Interviewer: The target is the copper resistance protein CopZ from Actinomycetes, possibly just one domain of it: MSQTRTYQVRGMTCGHCAGAVTAELEKLGGVTAVAVEVVPQGDSPVTVTSTAALTDDAVRAAVAVAGYELVGTPSL

The starting binder is an antibody Fv with these heavy and light chains: VH: QVQLQQSAAELARPGASVKMSCKASGYDFIFYAMHWIKQRPGQGLEWIGYIFAYYEFSEYNQKFRDKTTLTADKSSSTAYMQLSSLTSEDSAVYYCARREFGPGARWYWGQGTLVTVSA VL: QAVVTQESALTTSPGETVTLTCRSSTGAVLEDYNVNWVQEKPDHLFTGLIGGTTKRSPGVPARFSGSLIGDKAALTITGAQTEDEAIYFCALAYFNRFVFGGGTKLTVL

Where do they meet?

Designer: Mainly along the target's alanine-rich helix from Asp57 to Ala66 and the loop after it, through Glu69. Another helix adds His16, Ala20, Glu24 and Lys27 alongside. Antibody residues carry H: or L: and are numbered sequentially along each chain, while target residues have no prefix. Every structure and binding change here is a computed prediction, with no measurement to confirm it.

Interviewer: We call the best design so far the template. What happens when a candidate adds H:F31L to it?

Designer: H:Phe31, in CDR-H1, rests against Asp57, Arg60 and Ala61. With leucine, predicted binding is weaker, so the template stays. The candidate has no reliable placement on the target, but a flat ring plausibly covers this stretch of helix better than a shorter, branched side chain.

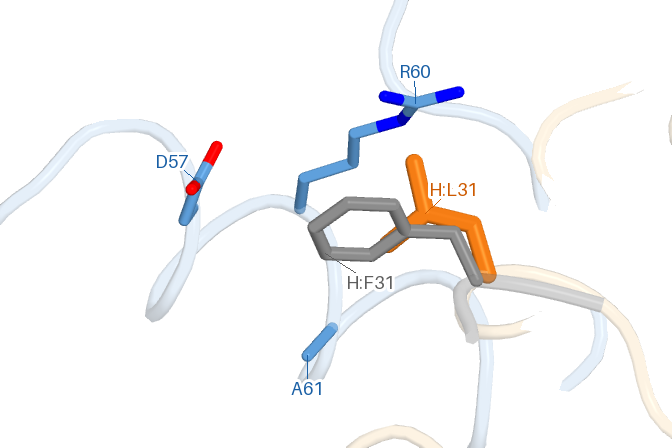
H:F31L laid onto the template's pose near Asp57, Arg60 and Ala61, with the old side chain gray, the new one orange and target residues blue. These views use one predicted model apiece and draw its polar contacts as dashes; the discussion ignores those that don't recur across predictions.

Interviewer: What about H:F57K?

Designer: H:Phe57, in CDR-H2, lies against Val65. The change is expected to help, and this candidate becomes the template. Lysine keeps the Val65 contact, and H:Asp28 now nestles against Arg60. With Glu24 nearby, this edge of the site may suit a polar side chain better than a hydrophobic ring.

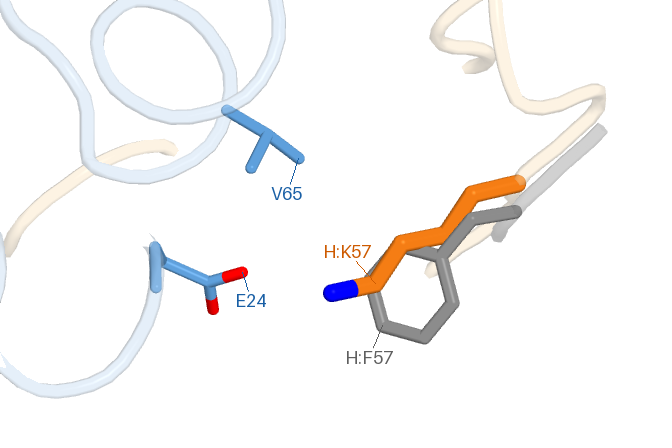
H:F57K with Glu24 and Val65.

Interviewer: And H:F101G+L:T54S?

Designer: H:Phe101, in CDR-H3, spans Ala64, Gly67, Tyr68 and Glu69, while L:Thr54 has no lasting contact with the target. Predicted binding is about the same, and neither change is kept. The glycine backbone hydrogen-bonds to Glu69, and the serine makes no steady contact either. That bond may offset the missing ring in this particular candidate.

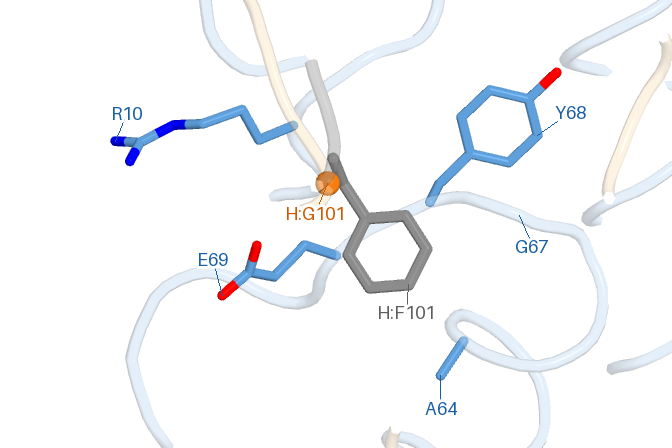
H:F101G with Arg10, Ala64, Gly67, Tyr68 and Glu69.

Interviewer: How does H:F31L+L:F95L fare?

Designer: H:Phe31 covers Asp57, Arg60 and Ala61, and L:Phe95, in CDR-L3, meets Ala20, Ala66 and Tyr68. The pair brings a large predicted loss and is dropped. No trustworthy pose emerges. The heavy-chain change has already been unfavorable alone, so the result need not come from the light chain.

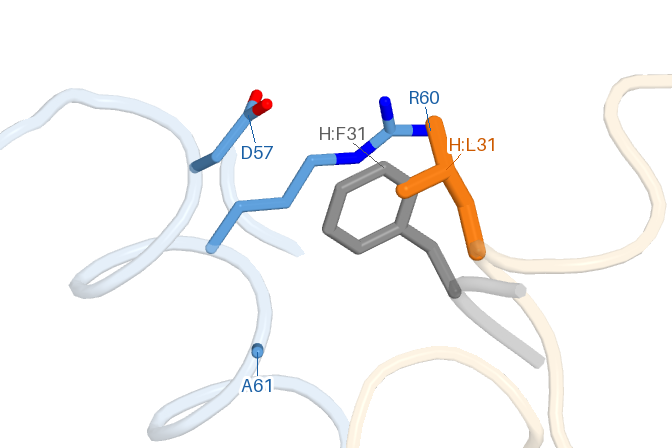
H:F31L laid onto the template's pose beside Asp57, Arg60 and Ala61.

Interviewer: What does L:D32G do?

Designer: L:Asp32, in CDR-L1, touches His16 and hydrogen-bonds to it. Glycine leaves predicted binding essentially unchanged, so the template stands. The contact disappears, which suggests it contributes little. An exposed hydrogen bond often does, because water can take its place.

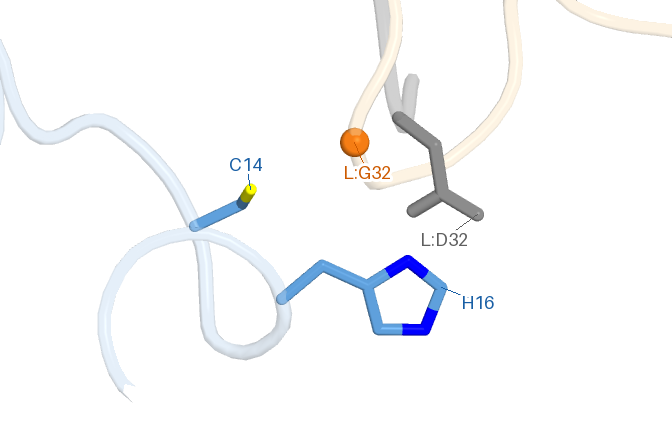
L:D32G with Cys14 and His16.

Interviewer: Take H:F52L+H:Y54M.

Designer: Both are in CDR-H2, where H:Phe52 covers Ala61, Ala64 and Val65, and H:Tyr54 meets Asp57 and Ala61. Together the changes are predicted to impair binding severely, and they are discarded. The pose becomes uncertain. Small alanines leave a shallow surface that broad rings probably cover well, though I can't divide the loss between the two changes.

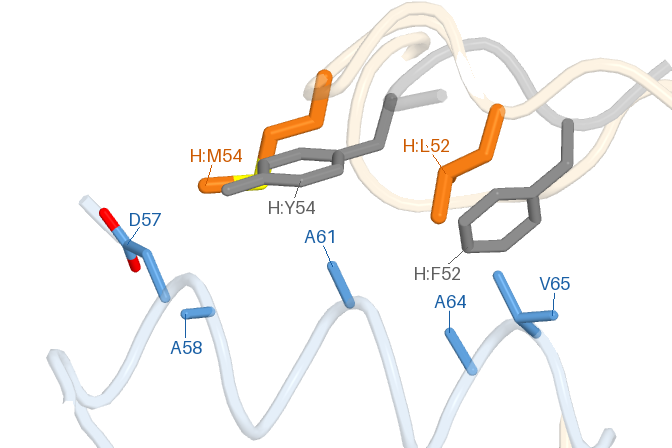
H:F52L+H:Y54M with Asp57, Ala58, Ala61, Ala64 and Val65.

Interviewer: What about H:Y32Q?

Designer: H:Tyr32, in CDR-H1, only grazes Arg60 and Glu69. Glutamine is expected to hurt, so tyrosine stays. The candidate lacks a dependable pose, and such light contacts don't explain the loss. The ring might support the surrounding antibody loops.

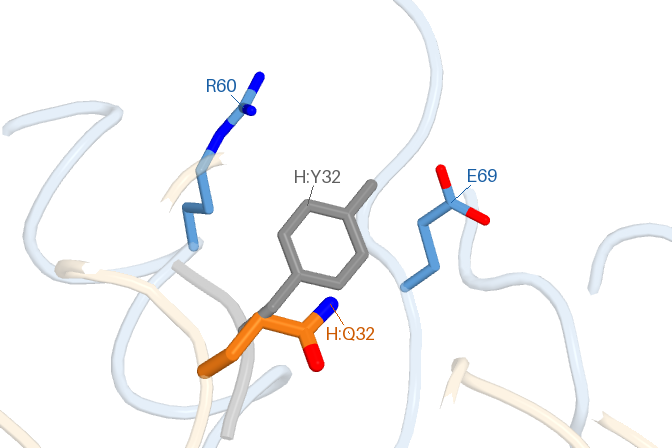
H:Y32Q with Arg60 and Glu69.

Interviewer: And H:P103Y?

Designer: H:Pro103, in CDR-H3, touches Gln41, outside the main site. Predicted binding holds level, and the template keeps proline. Tyrosine reaches Thr13 as well as Gln41 and hydrogen-bonds to the Gln41 backbone. Perhaps these peripheral contacts only repay the rigidity lost with proline.

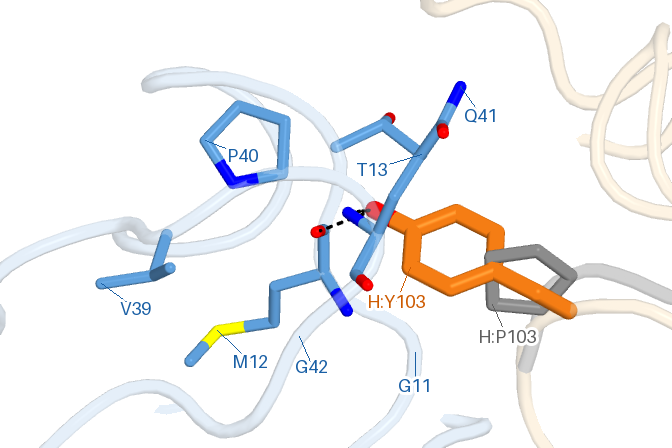
H:P103Y with Gly11, Met12, Thr13, Val39, Pro40, Gln41 and Gly42.

Interviewer: What does H:F31L do alone, now that the template has H:Lys57?

Designer: The phenylalanine still sits over Asp57, Arg60 and Ala61. Predicted binding is much weaker with leucine, and the candidate is set aside. Again it has no convincing placement. With the same direction in both templates, hydrophobicity alone seems insufficient here, and the ring's size or shape probably matters.

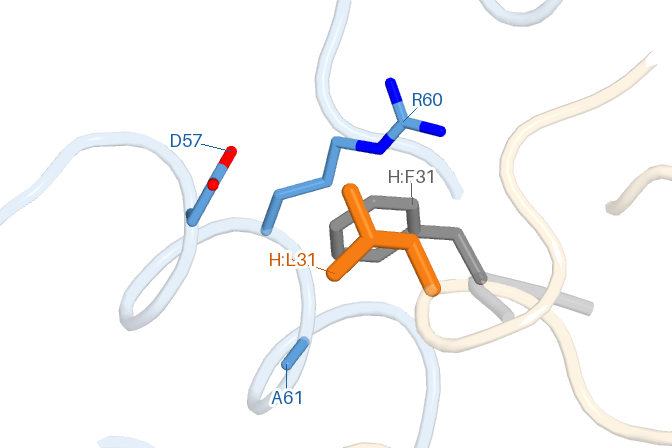
H:F31L with Asp57, Arg60 and Ala61.

Interviewer: How about H:Y55F+L:K55N?

Designer: H:Tyr55, in CDR-H2, contacts Ala61 and Val65 and hydrogen-bonds to the Ala62 backbone. L:Lys55, in CDR-L2, makes no steady contact. The pair gives a predicted gain and enters the template.

H:Phe55 gives up the hydrogen bond and settles among Leu28, Ala61, Ala62 and Val65, while L:Asn55 stays clear of the target. H:Tyr54 adds Ala58 and H:Lys57 forms a salt bridge with Glu24, although H:Asp28 loses its packing against Arg60. Removing the hydroxyl may suit this hydrophobic patch, but neither change is tested alone.

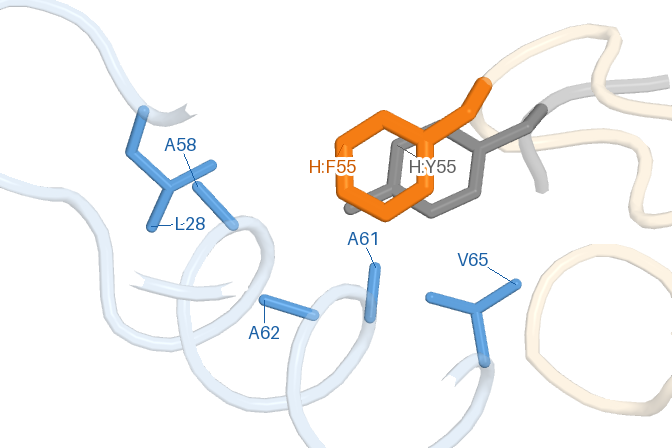
H:Y55F with Leu28, Ala58, Ala61, Ala62 and Val65.

Interviewer: What comes of H:Y32S+H:F101A?

Designer: H:Tyr32 brushes Arg60, and H:Phe101 lies across Ala64, Gly67, Tyr68 and Glu69. This candidate is predicted to impair binding and isn't kept. Serine has no lasting contact, and alanine retains only Glu69. L:Phe95 loses Tyr68, while L:Asp32 and L:Tyr94 come against His16. Less coverage of the target's loop could explain the loss, but so could removing H:Tyr32.

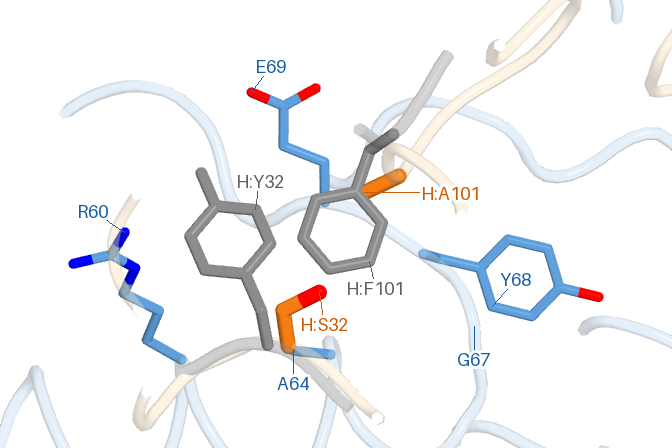
H:Y32S+H:F101A with Arg60, Ala64, Gly67, Tyr68 and Glu69.

Interviewer: And L:F95L by itself?

Designer: In this template L:Phe95 touches His16, Ala20 and Tyr68. There is no clear predicted gain or loss, so phenylalanine remains. Leucine just skims Ala20, suggesting that this ring carries little of the interface. It also points to H:F31L as the likelier cause of the loss when the two are paired.

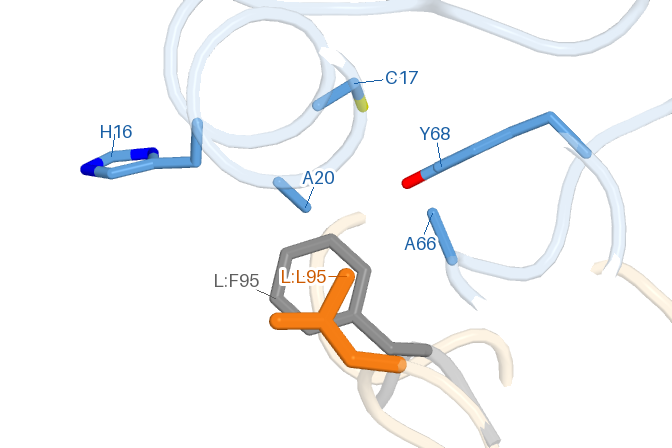
L:F95L with His16, Cys17, Ala20, Ala66 and Tyr68.

Interviewer: What about H:K57N?

Designer: H:Lys57 pairs with Glu24 and leans on Val65, but also sits near the like charge of Lys27. With asparagine, predicted binding is comparable, and the template keeps lysine. Only a faint Val65 contact remains. Losing the attraction and the repulsion together may roughly cancel, so the salt bridge looks dispensable.

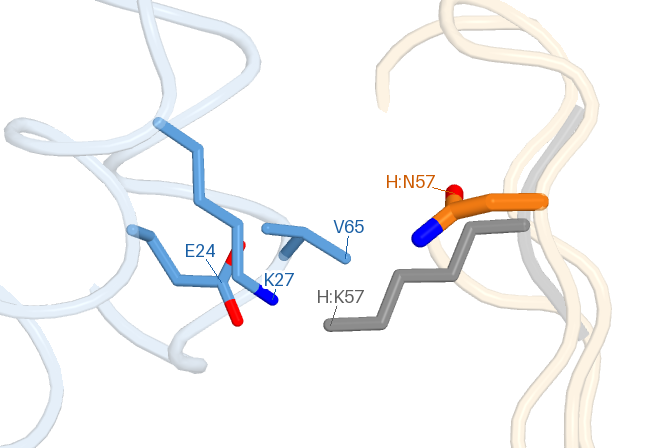
H:K57N with Glu24, Lys27 and Val65.

Interviewer: How does H:G104R+L:D32G turn out?

Designer: H:Gly104, in CDR-H3, has no steady target contact, and L:Asp32 now only grazes His16. Predicted binding is stronger, and both changes join the template. The arginine makes no lasting contact, and L:Gly32 lightly touches Cys14 and His16. However, H:Gly102 gains a backbone-to-backbone hydrogen bond with Gly67.

Replacing a flexible glycine may help position CDR-H3. That fits the earlier neutral result for L:D32G, but the template was different and H:G104R is never isolated.

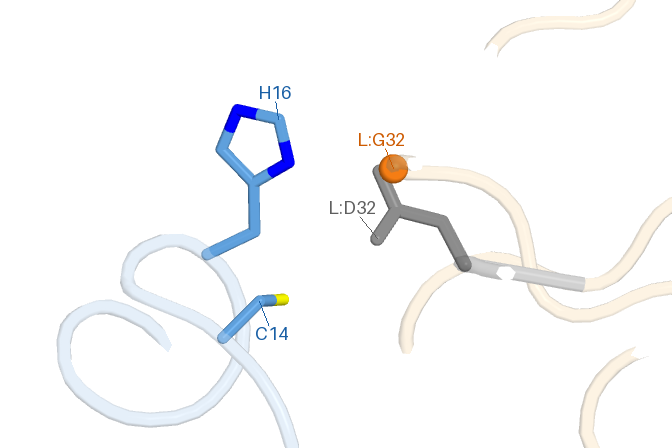
L:D32G beside Cys14 and His16.

Interviewer: What about H:F101G+L:Y94R?

Designer: H:Phe101 still spans Ala64, Gly67, Tyr68 and Glu69, and L:Tyr94, in CDR-L3, has no persistent contact. The combination is expected to hurt, so the template is unchanged. Arginine lies against His16 and hydrogen-bonds to it, but glycine only brushes Gly67 and Glu69, and the bond from H:Gly102 to Gly67 goes. The new contact apparently can't make up for what CDR-H3 loses.

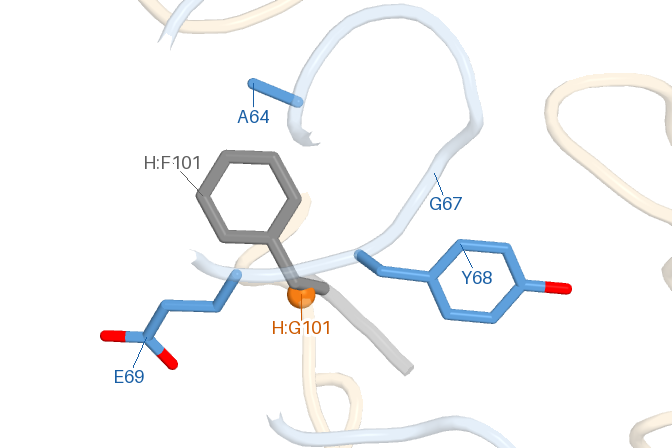
H:F101G with Ala64, Gly67, Tyr68 and Glu69.

Interviewer: And H:F101G on its own?

Designer: It removes that same ring from Ala64, Gly67, Tyr68 and Glu69. The predicted loss is large, and phenylalanine stays. Glycine keeps just a slight touch on Gly67, so the ring appears important in this template. The earlier neutral candidate with this change had a backbone bond to Glu69 that is absent here, so the cost seems to depend on context.

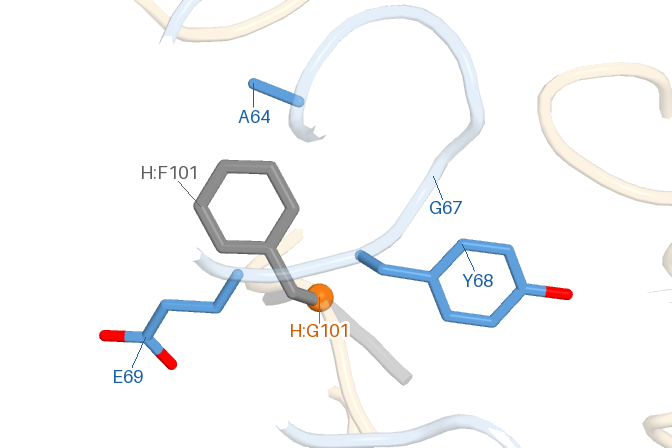
H:F101G alone, beside Ala64, Gly67, Tyr68 and Glu69.

Interviewer: Which design comes out best overall?

Designer: The one carrying H:Y55F+H:F57K+H:G104R+L:D32G+L:K55N. Its predicted binding is much stronger than the starting antibody's, with moderate confidence in the modelled interface. Its sequences are: VH: QVQLQQSAAELARPGASVKMSCKASGYDFIFYAMHWIKQRPGQGLEWIGYIFAYFEKSEYNQKFRDKTTLTADKSSSTAYMQLSSLTSEDSAVYYCARREFGPRARWYWGQGTLVTVSA VL: QAVVTQESALTTSPGETVTLTCRSSTGAVLEGYNVNWVQEKPDHLFTGLIGGTTNRSPGVPARFSGSLIGDKAALTITGAQTEDEAIYFCALAYFNRFVFGGGTKLTVL

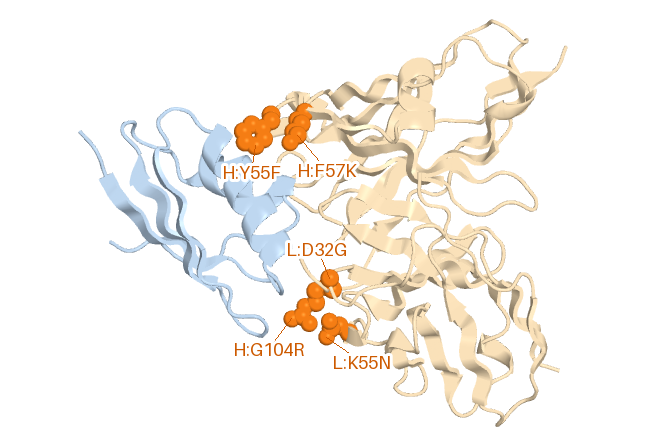
The whole final complex, with the target pale blue, the binder pale orange and side chains that differ from the start as orange spheres.

Interviewer: So what does this target want from a binder?

Designer: The predictions favor aromatic rings over the helix from Asp57 to Val65 and the loop beyond. H:Phe31 and H:Phe101 have the most direct support, while H:Phe52 and H:Tyr54 are supported as a pair. H:Tyr32 is worth keeping despite its light contact. The best design also places H:Phe55 in the hydrophobic patch by Leu28 and has H:Arg104 near the backbone bond to Gly67, though each arrives with a partner change.

Near Glu24 and Lys27, the predictions favor a polar residue at H:57, with lysine and asparagine performing alike. L:32 and L:95 tolerate smaller side chains, and extra contacts from H:103 bring no predicted benefit. Avoid trading the central rings for smaller or aliphatic side chains, even hydrophobic ones, and don't count on an added hydrogen bond at the rim to replace them.